The binder covers a patch where helix and strand lie side by side on a Bacillus oxidoreductase of the short-chain dehydrogenase/reductase family. All structures and binding effects described here are computed, and none is measured.

Target sequence: MNKLKGKIALVTGASRGIGRSIALHLAQAGALVVVHYSKRKEEAESVVDQIKQDGGSAFAISADLSTFNGINKLYAMMVNLFKNI

Starting nanobody: QVQLVESGGGSVQAGGSLRLSCAASGKTYRVNAYGWFRQAPGKEREGVAALLTVIGRTYYADSVKGRFTVSLDNAKNTVYLQMNSLKPEDTALYYCAASTRFSFRILRPEEYDYWGQGTQVTVSA

Co-folded model of the target and the binder:
């Protein structure tokens, strides 16, 4: 359950469905999970809450990946995350 | 639904040390950052030190780097501010704050939703 300790996992579309399941499993394996969503804020926050209640680490970020500005927002956040780890 | 209670304020002579404590309760698992802020009479509230808990990084205002240290005891849900080499300019009302949002701009007071009542620190010459 710690195979991903010290790793960061970005999961796009992680608020529900397959993305949600992937985010939960990666966090259970010890990763810090970035829960990306486009529109389903409450569902994404529920995923983060579940991960944190289970003792894992996660936070949510919104980005509209159909736009250049949304892609750049996600990219900039990931760059800042790597700089601060 | 995060409550914060500060303690440890008081009076000290310049050059002295003081440790502030901030006991957090409620849904503390939702907290992504804890911060310490201060406000002197006639001045704006300013960020002093912060811990971005989700990534374990600390941030400090230039005026306190090397003198102040922020830390978290997860078992006690208690955030500390160790203040060394205190100066009269550090005199202020000190606040603990918590954020459930994610941001790298964690020395900005607008990033915080939950605030303590403050504890006074007075540093005499």
């Amino acid at each position: 359950m710690n195979k991903l300790k010290g790793k960061i996992a970005l999961v796009t579309g992680a608020s529900r469905g397959i993305g949600r399941s992937i985010a939960l499993h990666l966090a259970q394996a010890g990763a810090l999970v970035v829960v990306h969503y486009s529109k389903r804020k409450e569902e994404a926050e529920s995923v983060v809450d579940q991960i944190k209640q289970d003792g894992g680490s996660a936070f949510a970020i919104s980005a509209d990946l159909s736009t250049f500005n949304g892609i750049n927002k996600l990219y900039a956040m990931m760059v800042n995350l790597f700089k601060n780890i | 639904q995060v409550q914060l209670v500060e303690s440890g304020g008081g009076s000290v002579q310049a050059g002295g040390s003081l440790r502030l404590s901030c006991a957090a309760s409620g849904k503390t698992y939702r907290v992504n950052a804890y911060g310490w802020f201060r406000q002197a009479p006639g001045k704006e509230r300013e960020g002093v030190a912060a811990l971005l808990t989700v990534i374990g990084r600390t941030y400090y205002a230039d005026s306190v780097k090397g003198r102040f240290t922020v830390s978290l005891d997860n078992a006690k849900n208690t955030v500390y501010l160790q203040m060394n080499s205190l100066k009269p300019e550090d005199t202020a009302l000190y606040y603990c704050a918590a954020s459930t949002r994610f941001s790298f701009r964690i020395l900005r007071p607008e990033e915080y939703d939950y605030w303590g009542q403050g504890t006074q620190v007075t540093v005499s010459a």

Numbering runs sequentially along each chain, without an antibody scheme. Every swap is in the nanobody, and each trial is compared with the baseline, the best design so far.

The first trial is N32D+R105E. In CDR1, N32 hydrogen-bonds to target K52, while R105 in CDR3 has no lasting contact. The model expects binding to hold about level, and the baseline stays. D32 makes a salt bridge with K52 and binder R30 adds a backbone hydrogen bond to it, without clear net benefit.

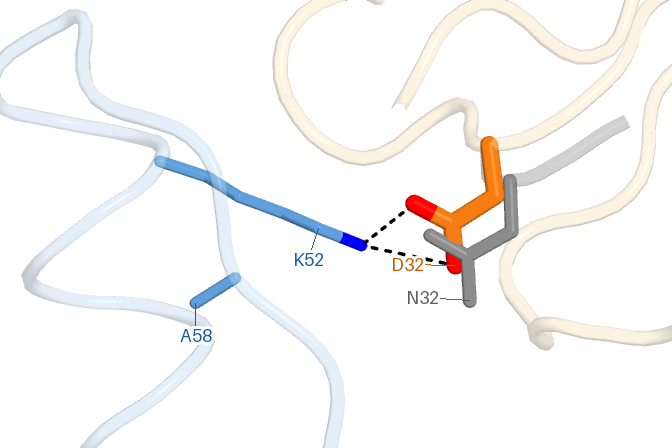
N32D beside target K52 and A58, with the old side chain gray, the new one orange and target residues blue. Only one of the repeated predictions is pictured each time, with dashes for its possible hydrogen bonds; the text counts only contacts that most of the models share.

I55Y enlarges a CDR2 residue resting against target I85. Judged against the baseline, the predicted hold is looser. Tyrosine still meets I85, and contacts appear elsewhere with target F59, I61 and L81, so the contacts do not explain the decline.

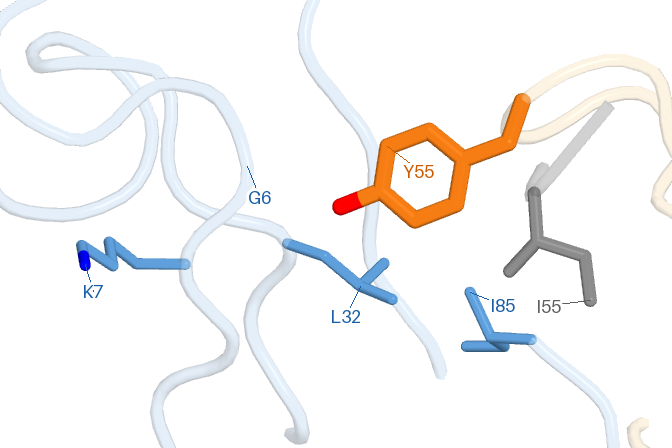
I55Y near target K7, L32 and I85, with the old binder overlaid on the new pose.

R30N replaces the CDR1 arginine that lies against target D49 and forms a salt bridge with it. Introducing it sharply lowers predicted binding. The model cannot place the variant reliably, probably because short, neutral asparagine cannot pair charges with D49.

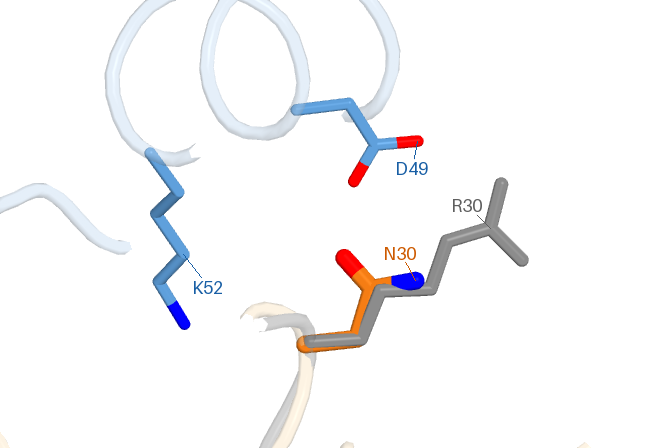
R30N near target D49 and K52, with the variant overlaid on the earlier pose.

Y59H+F102V changes a CDR2 tyrosine hydrogen-bonded to target N84 and a CDR3 phenylalanine touching target F59 and M77. Computationally, the pair appears to compromise binding severely. No dependable pose emerges. Both side chains shrink, and either could fall short of its partners.

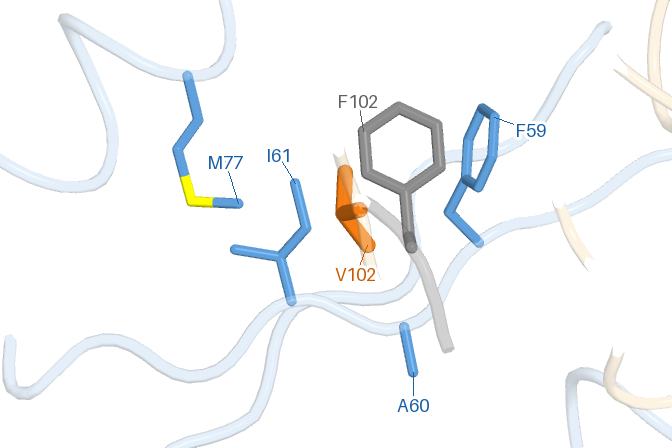
F102V near target F59, I61 and M77.

F102W+F104Y enlarges both F102 and its CDR3 neighbour F104, which sits against target N80, L81 and N84. The model expects binding to fall steeply. The binder's placement becomes uncertain, suggesting that this largely hydrophobic patch tolerates added bulk or polarity poorly.

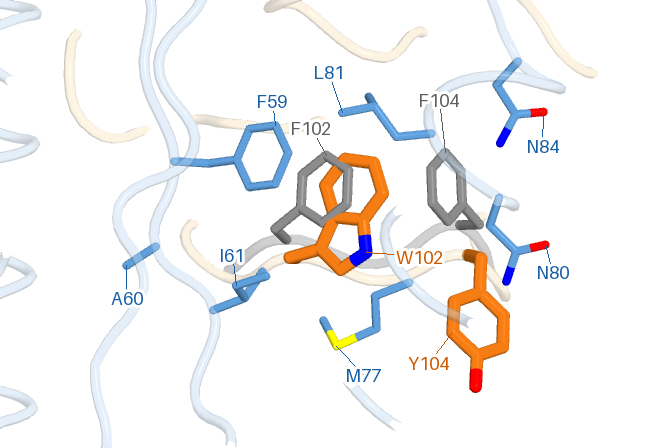
F102W+F104Y near target F59, M77, N80, L81 and N84.

In V31L+I55V, the original V31 of CDR1 only grazes target K52, and I55 contacts I85. The predicted hold is looser than the baseline's. Both contacts survive and R30 gains a backbone hydrogen bond to K52. Valine may cover I85 less fully, though its effect is not isolated.

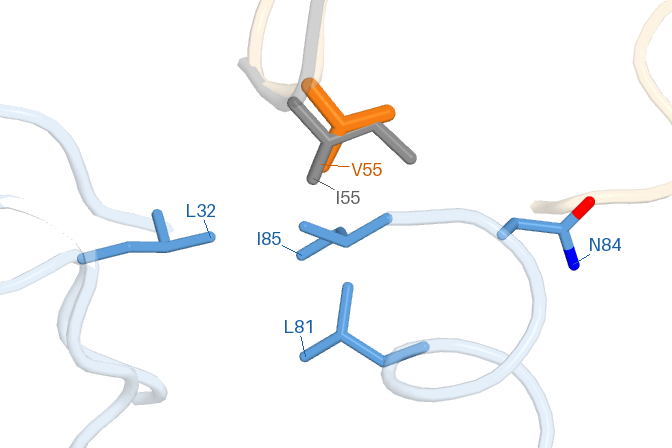
I55V near target L32, L81, N84 and I85.

V31M+R57I alters the same peripheral valine along with R57 in CDR2, which leans on target N84 and hydrogen-bonds to its backbone. These swaps lower predicted binding. M31 remains marginal, while I57 touches N84 but has no side-chain hydrogen-bond donor, a plausible cause.

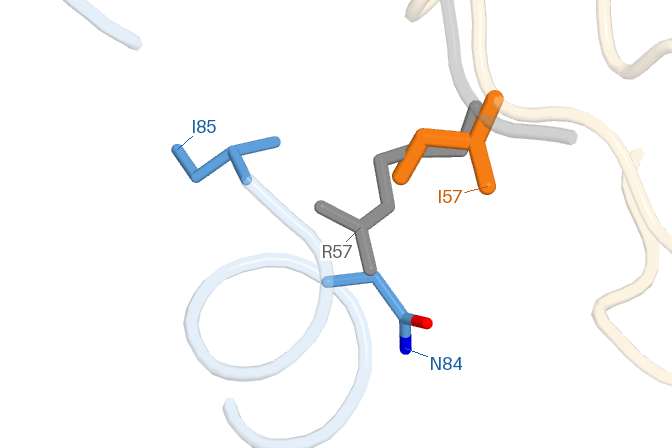
R57I beside target N84 and I85.

Y29S+V54I comes next. Y29 in CDR1 lies over target D49 and Q53 and hydrogen-bonds to Q53, while V54 in CDR2 touches target F59. Modelled binding appears badly compromised. No trustworthy pose results; losing the tyrosine ring could be responsible, as could crowding by isoleucine.

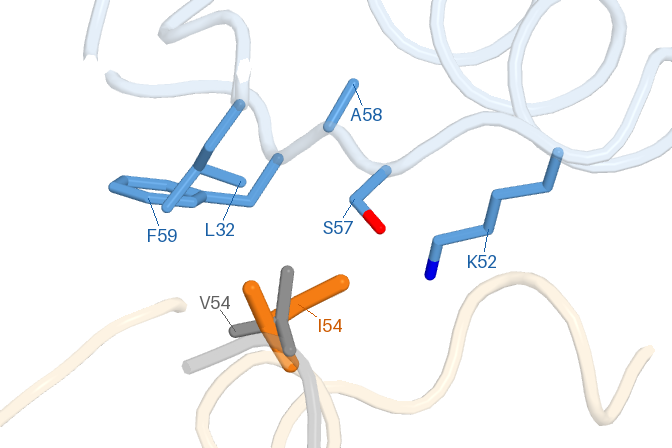
V54I near target L32, K52, S57, A58 and F59.

L52N changes a CDR2 leucine with no persistent target contact. The model expects binding to rise, and this variant becomes the baseline. N52 makes no steady contact either, but R57 gains a further hydrogen bond to N84, and V54 now lies against target L32 instead of F59. The swap may work indirectly, by adjusting the loop.

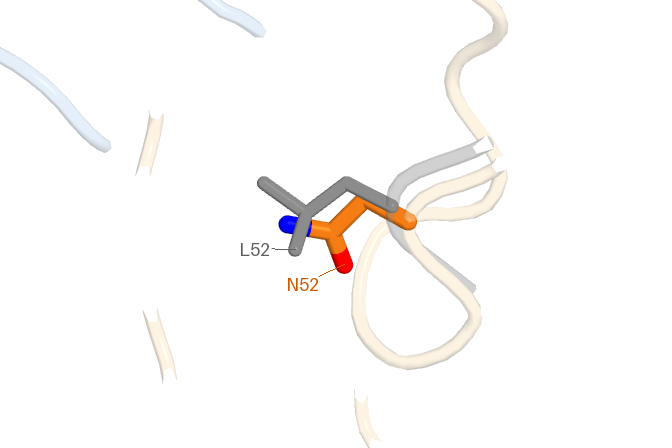
L52N, with no target residue close enough to draw.

V31I+I106P pairs the valine at the edge of target K52 with a CDR3 isoleucine that has no regular partner. Against the new baseline, the predicted hold is neither clearly firmer nor looser, so neither swap is kept. Both positions stay peripheral, although R57 loses its bond to the N84 backbone.

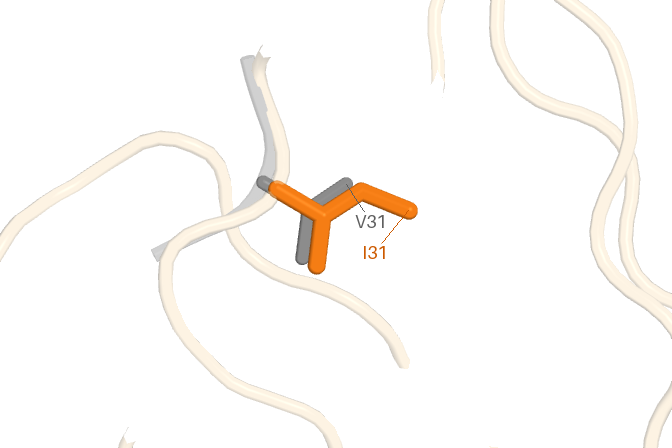
V31I, with no target residue within drawing range.

V54Q+R57D replaces the valine against target L32 and the arginine bonded to N84. Introducing them greatly lowers predicted binding. The model finds no convincing arrangement. Glutamine brings polarity to a hydrophobic contact, and aspartate cannot donate arginine's hydrogen bonds, so both are suspects.

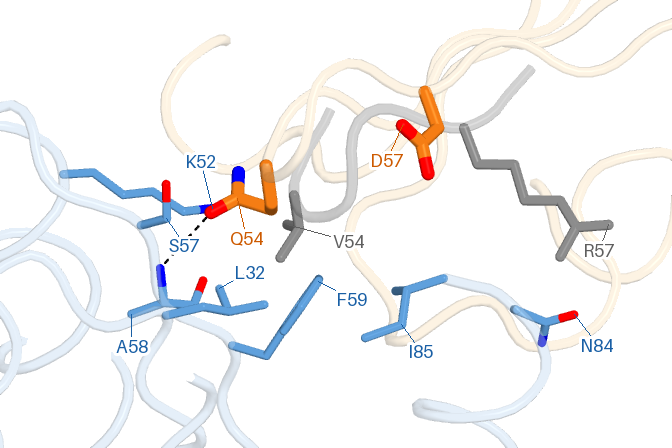
V54Q+R57D near target L32, F59, N84 and I85.

R57H changes that N84-binding arginine alone. In the model, it appears to compromise binding. Histidine keeps the packing and the backbone bond but loses the additional bond to N84, and binder Y29 loses its bond to Q53. Arginine's reach and multiple donors probably suit this spot better.

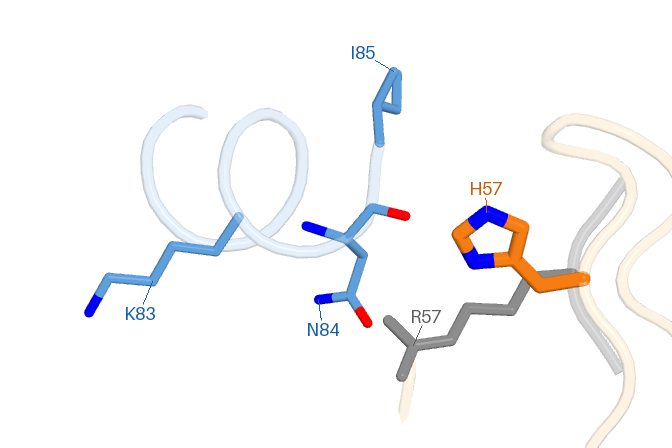
R57H near target K83, N84 and I85.

F102N+F104W replaces the ring on target F59 and M77 and the ring now spanning M77, N80, L81 and N84. The model expects binding to fall drastically. No pose is credible. Asparagine likely gives up hydrophobic packing, while tryptophan may be too large.

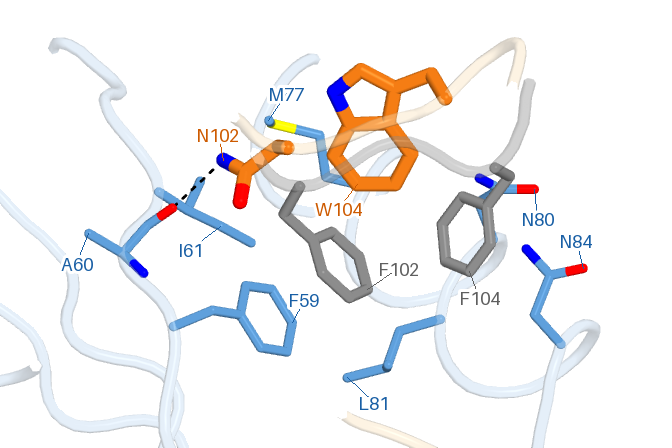
F102N+F104W near target F59, M77, N80, L81 and N84.

F104Y adds just a hydroxyl to the ring lying along target M77, N80, L81 and N84. The predicted hold is far looser than the baseline's. Again the binder cannot be placed with confidence, suggesting little room for a polar tip. This swap alone could account for the earlier F102W+F104Y result.

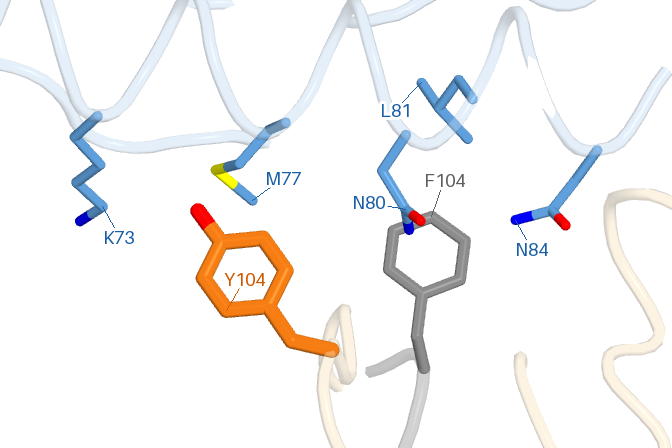
F104Y near target K73, M77, N80, L81 and N84.

Y29S+V54I returns, now alongside N52. Here Y29 contacts target D49 and Q53 and bonds to K52 through the backbone, while V54 touches L32. The pair lowers predicted binding. I54 still meets L32, but S29 retains only the backbone bond, pointing to the missing ring as a likely cost. Binder R57 also stops packing against N84, while R30 gains a salt bridge with target E42.

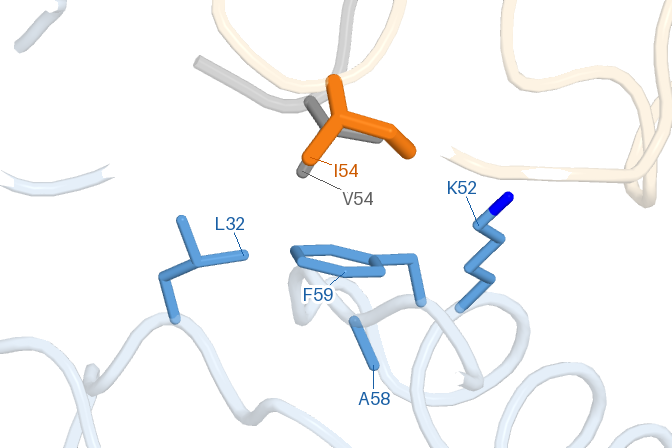
V54I near target L32, K52, A58 and F59.

R30K+I55Y changes the arginine paired with target D49 and the isoleucine now against N84 and I85. Together they appear to boost modelled binding, and both enter the baseline. K30 preserves the salt bridge, Y55 extends to target L81, and V54 gains a backbone hydrogen bond to target S57, though R57 gives up a bond to N84. Since I55Y alone was unfavorable earlier, any benefit from it probably depends on N52 or K30.

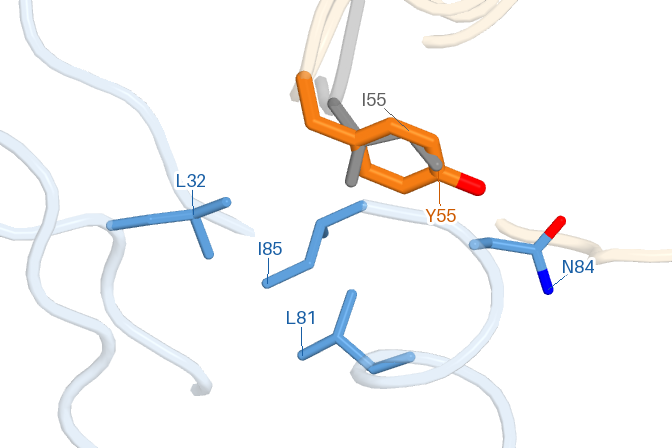
I55Y near target L32, L81, N84 and I85.

N32D+I106V replaces the asparagine hydrogen-bonded to target K52 and the CDR3 isoleucine that lacks a partner. The model expects binding to rise, and both swaps are kept. D32 forms a salt bridge with K52, while V106 has no stable contact. The charge pair is a tempting explanation, but it brought no clear gain alongside R105E, and neither swap is tested alone.

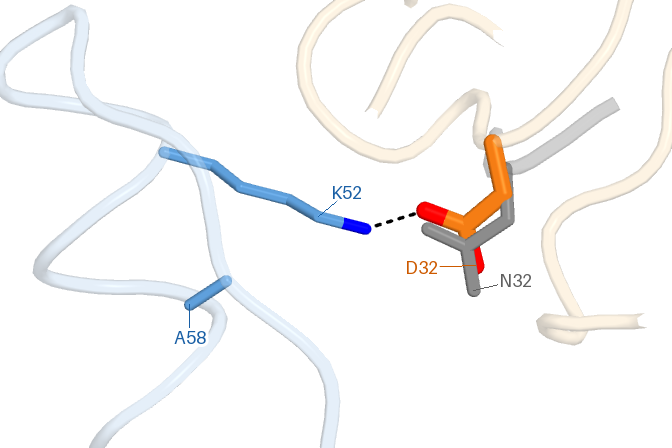
N32D beside target K52 and A58.

The best design overall carries R30K+N32D+L52N+I55Y+I106V. Its predicted binding is far better than the start's, and its interface is modelled with confidence.

Final nanobody: QVQLVESGGGSVQAGGSLRLSCAASGKTYKVDAYGWFRQAPGKEREGVAALNTVYGRTYYADSVKGRFTVSLDNAKNTVYLQMNSLKPEDTALYYCAASTRFSFRVLRPEEYDYWGQGTQVTVSA

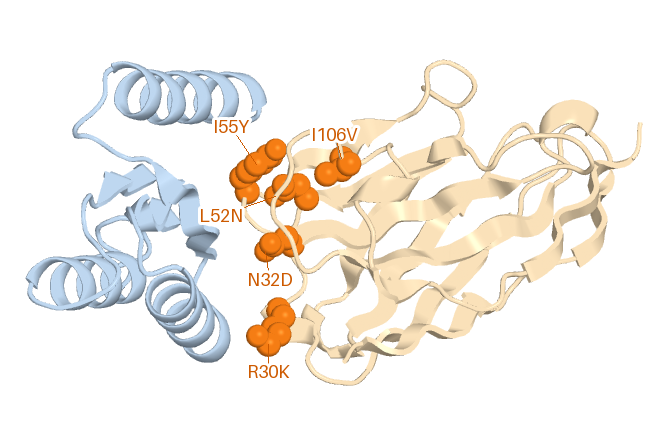
The final complex, with the target pale blue, the binder pale orange and the changed side chains as orange spheres.

The predictions favor a binder that matches charges at one end of this patch and covers hydrophobic surface beside it. In CDR1, that means a positive side chain at 30 for target D49, tyrosine at 29 over D49 and Q53, and a partner for K52 at 32, with aspartate in the best design. In CDR3, they favor phenylalanine at 102 against target F59 and at 104 along M77, N80, L81 and N84.

In CDR2, the preferred set is valine at 54 against target L32, with arginine at 57 and tyrosine at 59 hydrogen-bonding around N84. Asparagine at 52 helps from outside the contact surface, and tyrosine at 55 covers target L81, N84 and I85, though it is favored only in combination. The predictions discourage removing the charge at 30, shortening 29 or 57, and replacing either CDR3 phenylalanine, above all F104, where even an added hydroxyl is costly.